Interviewer: The target is a sortilin N-terminal domain-containing protein from Bacteria candidate phyla: MGGLPTKRTVNGFAVSPADPRTMYVAMRDGLFKSTDAGESWKPAGKGLRNLAAVAVNPRRPSEVYVATADGVIFRSTDGGTTWERQK

The starting design is a 68-residue minibinder: PSPEAVELVEANHELFIVVGSNASKKEGREALEKLRRLIEKNRDLVSPSIYGSAVGHYNALRRIIDAQ

This is the structural model for those sequences.
């Protein structure tokens, strides 16, 4: 997969229902985003590491959540550009 | 995306909402159970990668909720 760390486990995967070409993978190395249905991938959020899961709000596609393996939840409202830790 | 895949996306999203809120442990376990049921229902109706992702998400968030 273009742009992802090779030989690394994908821990979480989400497809935007509003735009199935937009996809997210959660990895130990961080979050990666594709806008070309998985043809290429770019980092999506500085400082995110140790990710275990990812979700997209189907009613608000720019709203994305990630969870670290130790239980910290982050939320983005701009399609993965900036992130805020949740309670 | 198939309706079955959308169901899993919706359930996964609802689970994150619950875990990221002040919801009780009971509410978290109810959202987990909903996702678990949909994983079982849709096992043969979604691609192996979508199925495996949903199982991984379930296990990760179950551990988080159980640790609360």
């Amino acid at each position: 997969m273009g742009g992802l760390p090779t030989k690394r486990t994908v821990n979480g995967f989400a497809v935007s229902p509003a735009d199935p070409r937009t996809m997210y993978v959660a990895m130990r190395d961080g979050l990666f985003k594709s806008t070309d249905a998985g043809e290429s991938w770019k980092p999506a959020g500085k400082g995110l590491r140790n990710l275990a899961a990812v979700a997209v709000n189907p009613r608000r596609p720019s709203e994305v959540y990630v969870a670290t393996a130790d239980g910290v939840i982050f939320r983005s409202t701009d399609g993965g550009t900036t992130w805020e830790r949740q309670k | 995306p198939s309706p079955e895949a959308v169901e899993l996306v919706e359930a996964n999203h609802e689970l994150f909402i619950v875990v990221g809120s002040n919801a009780s442990k009971k509410e978290g376990r109810e959202a987990l159970e909903k996702l678990r049921r949909l994983i079982e229902k849709n096992r043969d109706l979604v691609s192996p990668s979508i199925y495996g992702s949903a199982v991984g998400h379930y296990n990760a968030l179950r551990r988080i909720i159980d640790a609360q």

Designer: All the structures and binding outcomes here are computed predictions, not measurements.

Interviewer: The binder's G20 only grazes target I73, Q86 and K87. Gain, loss or no change from G20->F?

Designer: A large predicted loss, with no reliable bound pose. Glycine has no side chain, so a bulky ring probably disturbs how this part of helix 1 sits against the target.

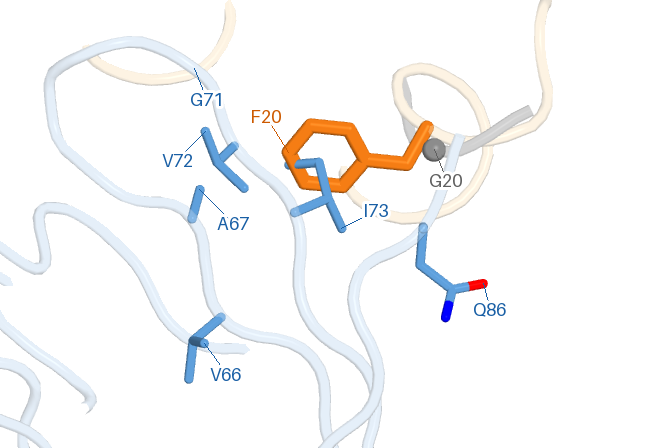
G20->F laid onto the earlier pose near target I73 and Q86, with the old residue gray, the new one orange and target residues blue. In every panel, a dashed line is a polar contact in that particular model; the text follows the consensus of the predictions, so the two can differ.

Interviewer: Binder F16, in helix 1, lies across the target's strands at A53, V54, A55, Y65, V66 and A67. What's the verdict on F16->L?

Designer: Neutral. Predicted binding is about the same. Leucine covers much the same hydrophobic patch, trading A67 for I73. The pose shifts, moving binder H13 from target N57 and P58 to hydrogen bonds with the F13 and V54 backbone, which may compensate for the lost ring. The starting design remains the current lead.

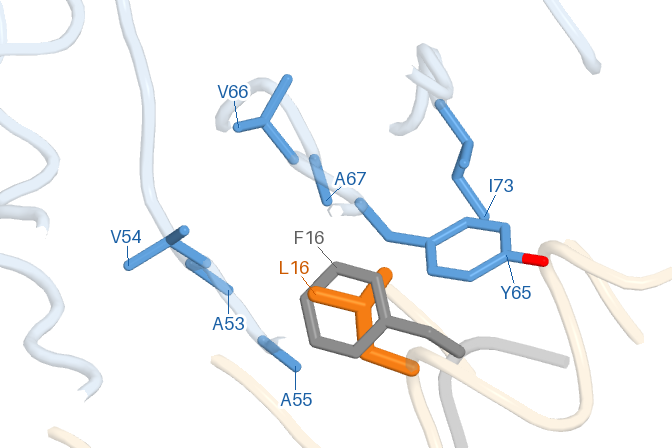
F16->L with target A53, V54, A55, Y65, A67 and I73.

Interviewer: Binder S53, in helix 3, hydrogen-bonds to the backbone of target F13. What is the expected affinity change for the S53->A mutant?

Designer: A decrease, and the pose becomes uncertain. Alanine lacks the hydroxyl, suggesting that this bond helps position helix 3.

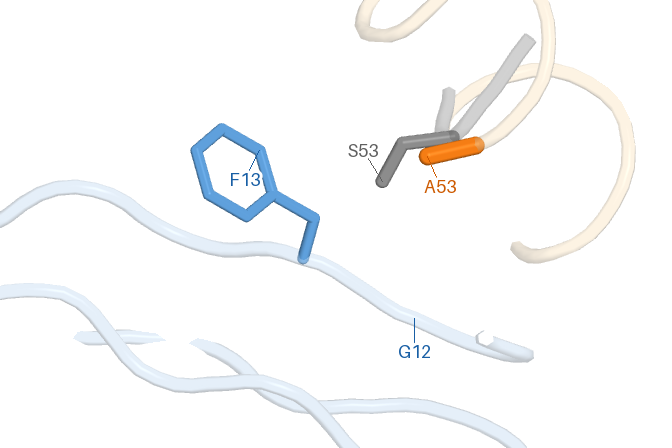
S53->A laid onto the earlier pose beside target G12 and F13.

Interviewer: Binder H13, in helix 1, touches target V56, N57, P58 and Y65. Is binding impaired by H13->V?

Designer: Not at all; it's predicted to be greatly enhanced. Valine rests against target Y65, while binder V6 gains contact with target P58, and binder E10 with target R59. A compact hydrophobic residue probably lets the helix settle against that loop. This mutant becomes the current lead.

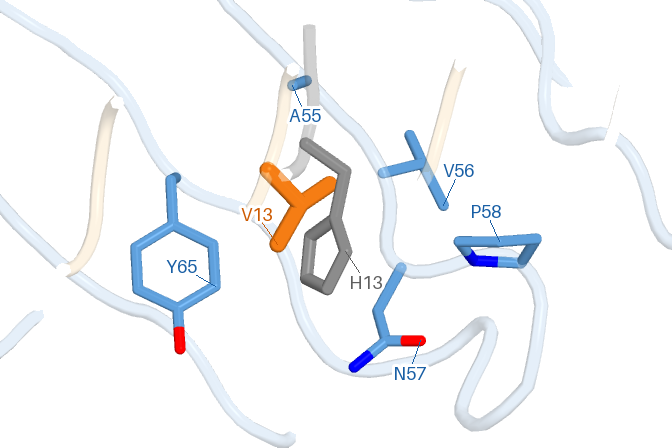
H13->V with target V56, N57, P58 and Y65.

Interviewer: Binder E10 now touches target P58 and forms a salt bridge with R59. Binder H57, in helix 3, contacts target A53 and V54 and hydrogen-bonds to the F13 and V54 backbone. Does E10->W/H57->L reduce affinity?

Designer: Yes, predicted affinity falls sharply, and no convincing pose emerges. Both helices lose polar interactions together, so neither mutation can be singled out.

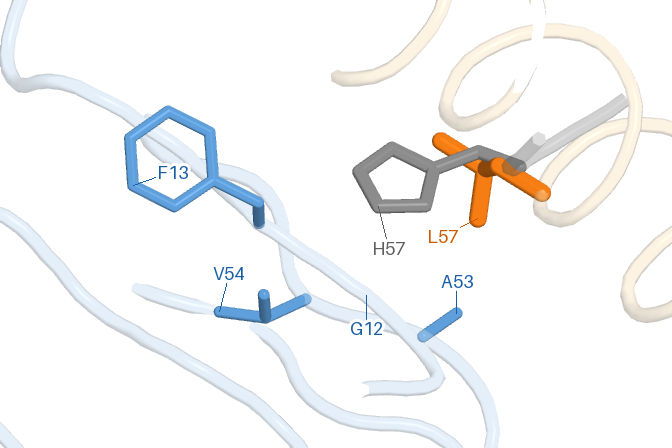
H57->L with target F13, A53 and V54.

Interviewer: Take binder E10 again, on the target's P58 and R59 loop, along with binder L61, which brushes target A67 from helix 3. Gain, loss or no change from E10->Y/L61->V?

Designer: A large computed loss, without a dependable pose. Tyrosine may crowd the loop, or valine may loosen the binder's own packing.

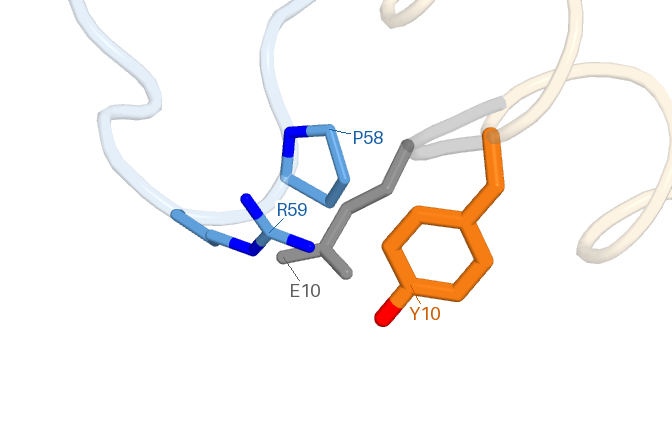
E10->Y beside target P58 and R59.

Interviewer: Binder E10 pairs with target R59, and binder V13 leans on target Y65. What's the verdict on E10->N/V13->A?

Designer: Unfavourable, with much weaker predicted binding and no clear placement. Alanine may be too small to pack against Y65, though the asparagine could also contribute.

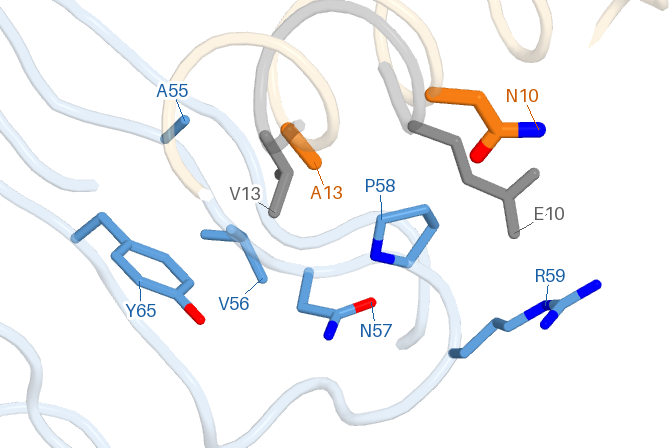
E10->N/V13->A with target N57, P58, R59 and Y65.

Interviewer: What is the expected affinity change for E10->Y alone, replacing the glutamate beside target P58 and R59?

Designer: A large decrease, again with an unresolved pose. Tyrosine therefore does harm without L61->V. A bulky aromatic probably fits this loop poorly, which could also apply to tryptophan.

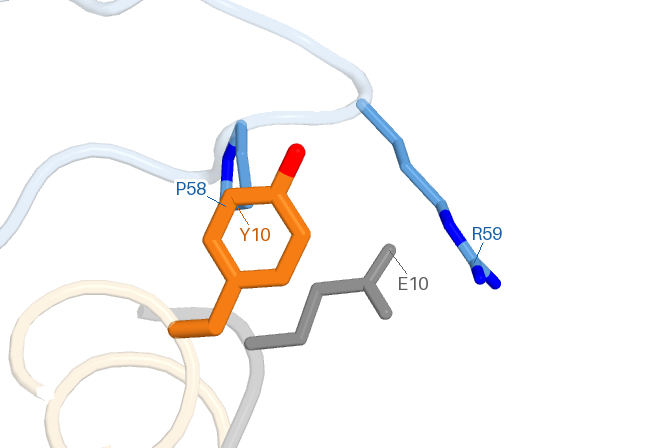
E10->Y with target P58 and R59.

Interviewer: Binder I17, in helix 1, sits against target Y65. Is binding impaired by I17->L?

Designer: Yes, severely in the prediction. Leucine still touches Y65, so the contacts don't explain it. Isoleucine's branching close to the backbone may give a better fit.

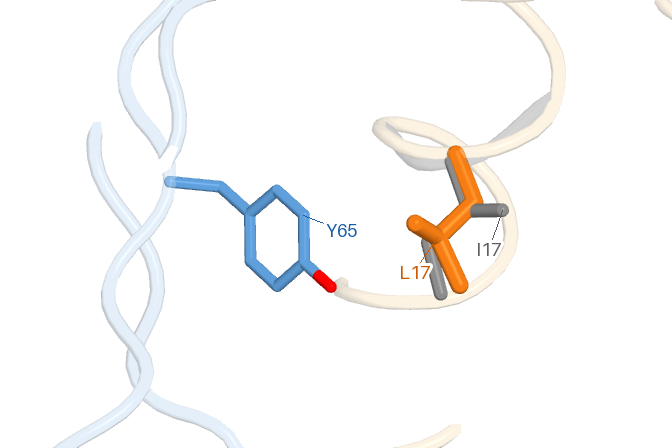
I17->L beside target Y65.

Interviewer: Binder G28, in helix 2, has no consistent target contact, and binder S49, in helix 3, just reaches target F13. Does G28->R/S49->M reduce affinity?

Designer: No, modelled affinity increases. Methionine lies against target F13 and V15, while arginine makes no lasting contact. Covering those hydrophobic residues is a plausible reason, but replacing glycine could also stabilize helix 2, and the effects aren't separated. Both mutations join the current lead.

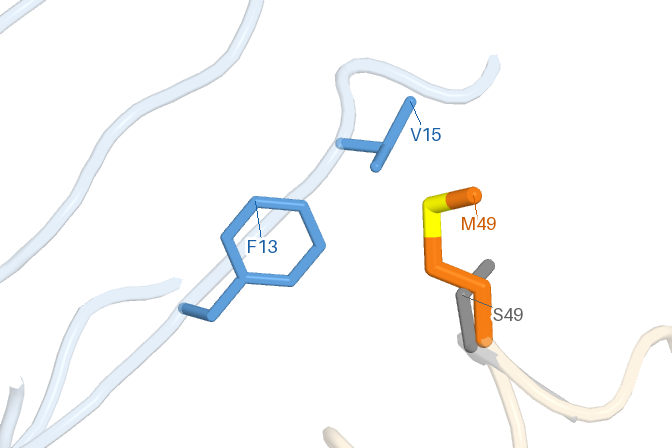
S49->M with target F13 and V15.

Interviewer: Binder E10 still contacts target P58 and bridges to R59. Gain, loss or no change from E10->S?

Designer: No real change in predicted binding. Serine only skims P58, so the salt bridge appears dispensable, at least in this design. That points to bulk as the trouble with tyrosine. The current lead keeps E10.

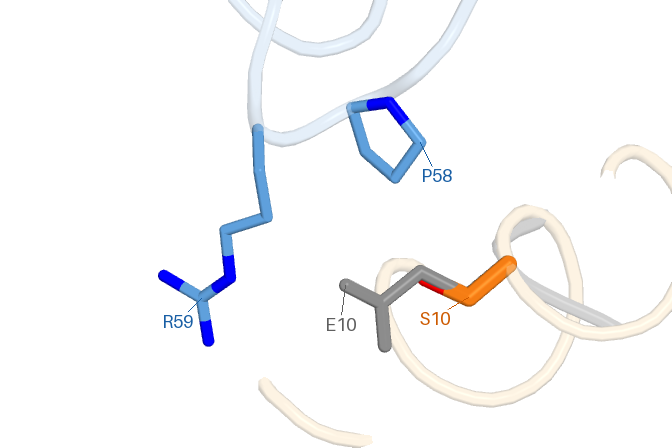
E10->S beside target P58 and R59.

Interviewer: Binder V9, in helix 1, meets the target's loop prolines P17 and P58. What's the verdict on V9->T?

Designer: Neutral. Computed binding is essentially unchanged. Threonine keeps both contacts, probably because it is shaped like valine, and binder P1 picks up target A18. V9 stays.

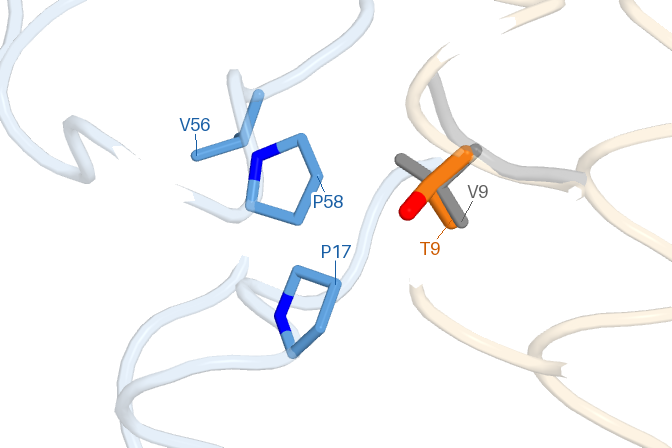
V9->T with target P17, V56 and P58.

Interviewer: Binder H57 touches target A53 and hydrogen-bonds to the F13 and V54 backbone. What is the expected affinity change for H57->V?

Designer: An increase. Valine gives up those bonds and only grazes target V54, while binder F16 gains target I73. Histidine's bonds may not repay the cost of burying a polar ring, and a smaller residue may let the helices seat better. The earlier leucine came with E10->W, so it isn't a clean comparison. V57 enters the current lead.

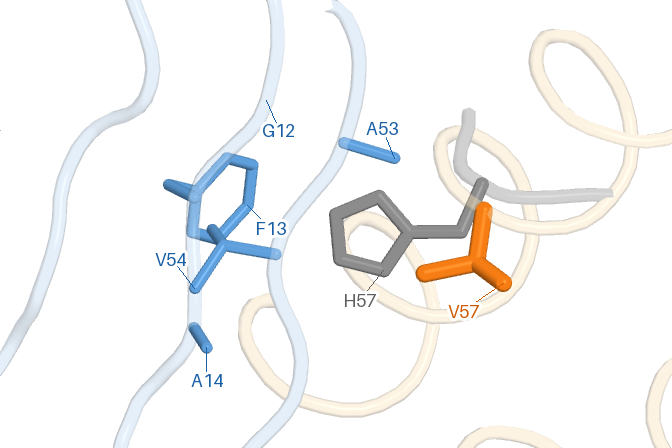
H57->V with target F13, A53 and V54.

Interviewer: Binder I17 contacts target Y65, and binder G20 now shares a backbone-to-backbone hydrogen bond with target K87. Is binding impaired by I17->G/G20->F?

Designer: Yes, it's predicted to be much weaker. Phenylalanine reaches target Y65, I73 to R75 and E84 to Q86, and binder V13 and V19 gain contacts too. But glycine at 17 hardly meets Y65, and the K87 bond is gone. The added contacts apparently can't replace the original fit, and either mutation could be responsible.

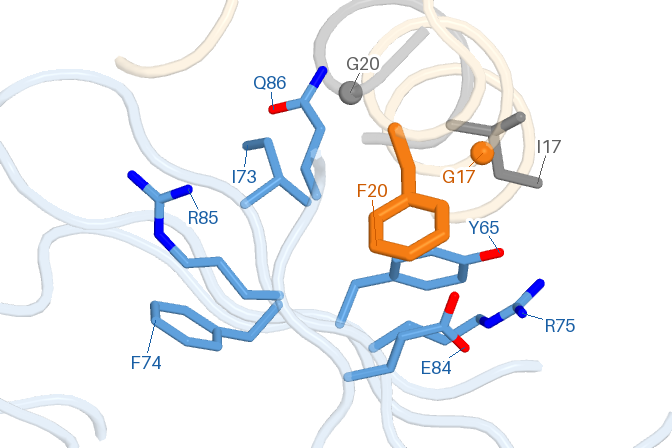
I17->G/G20->F with target Y65, I73, R75, E84 and Q86.

Interviewer: Binder I50, in helix 3, lightly touches target V15 and P17. Does I50->V reduce affinity?

Designer: No, predicted affinity seems steady. Valine makes no persistent contact, suggesting that this position adds little to the interface. I50 stays.

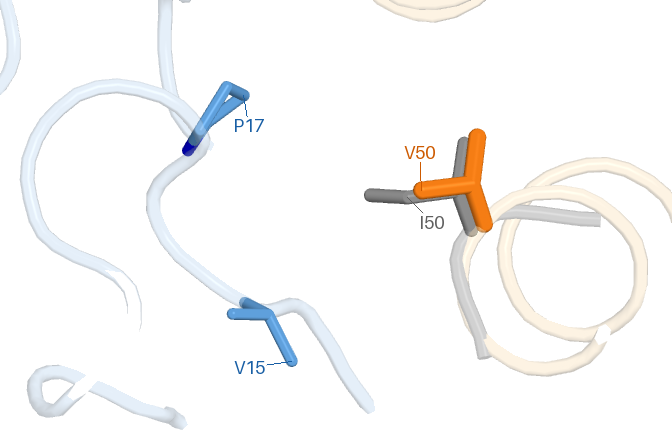
I50->V near target V15 and P17.

Interviewer: Binder F16 spans target A53 to A55, Y65 to A67 and I73. Gain, loss or no change from F16->R?

Designer: A large predicted loss, with no credible pose. Burying a charge on this hydrophobic patch is probably costly, whereas nonpolar leucine is tolerated.

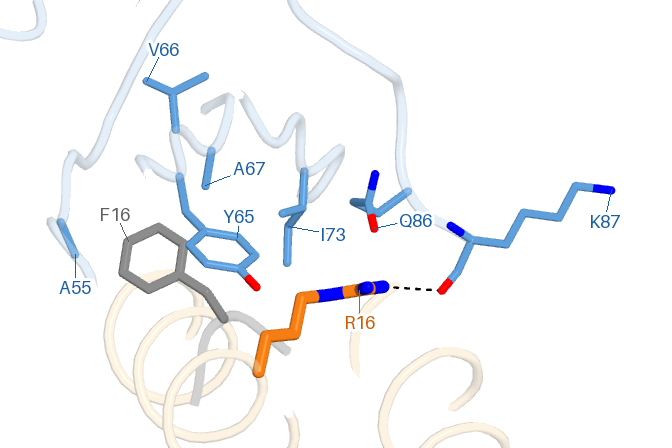
F16->R with target A55, Y65, V66, A67 and I73.

Interviewer: Which design ranks best overall?

Designer: The one carrying H13->V/G28->R/S49->M/H57->V, with a confidently modelled interface and far better predicted binding than the start: PSPEAVELVEANVELFIVVGSNASKKERREALEKLRRLIEKNRDLVSPMIYGSAVGVYNALRRIIDAQ

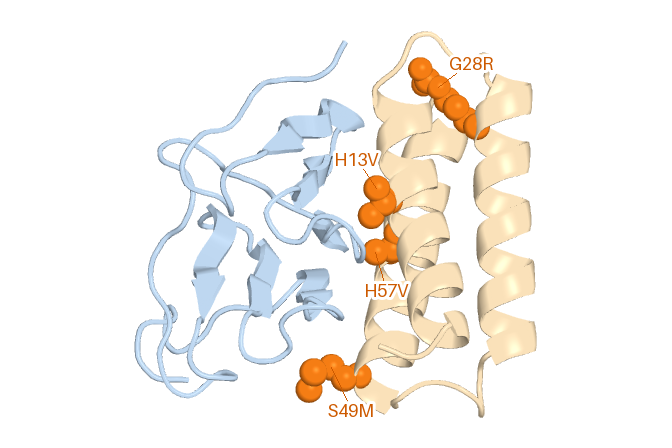
The final complex, with the target pale blue, the binder pale orange and side chains that differ from the start as orange spheres.

Interviewer: What does this target want from a binder?

Designer: The predictions favour closely fitted hydrophobic side chains over its strands. On binder helix 1, that means phenylalanine or leucine at 16, valine at 13 and isoleucine at 17 around target Y65, with glycine at 20. Facing the target's loops, binder position 9 accepts valine or threonine, and 10 accepts glutamate or serine.

On helix 3, they favour serine at 53 to bond with the target's F13 backbone, and compact valine over histidine at 57. Methionine at 49 covers target F13 and V15, though its benefit is seen only alongside binder R28.

They argue against aromatic bulk at binder positions 10 and 20, arginine at 16, losing the hydroxyl at 53, and even a swap as mild as leucine at 17.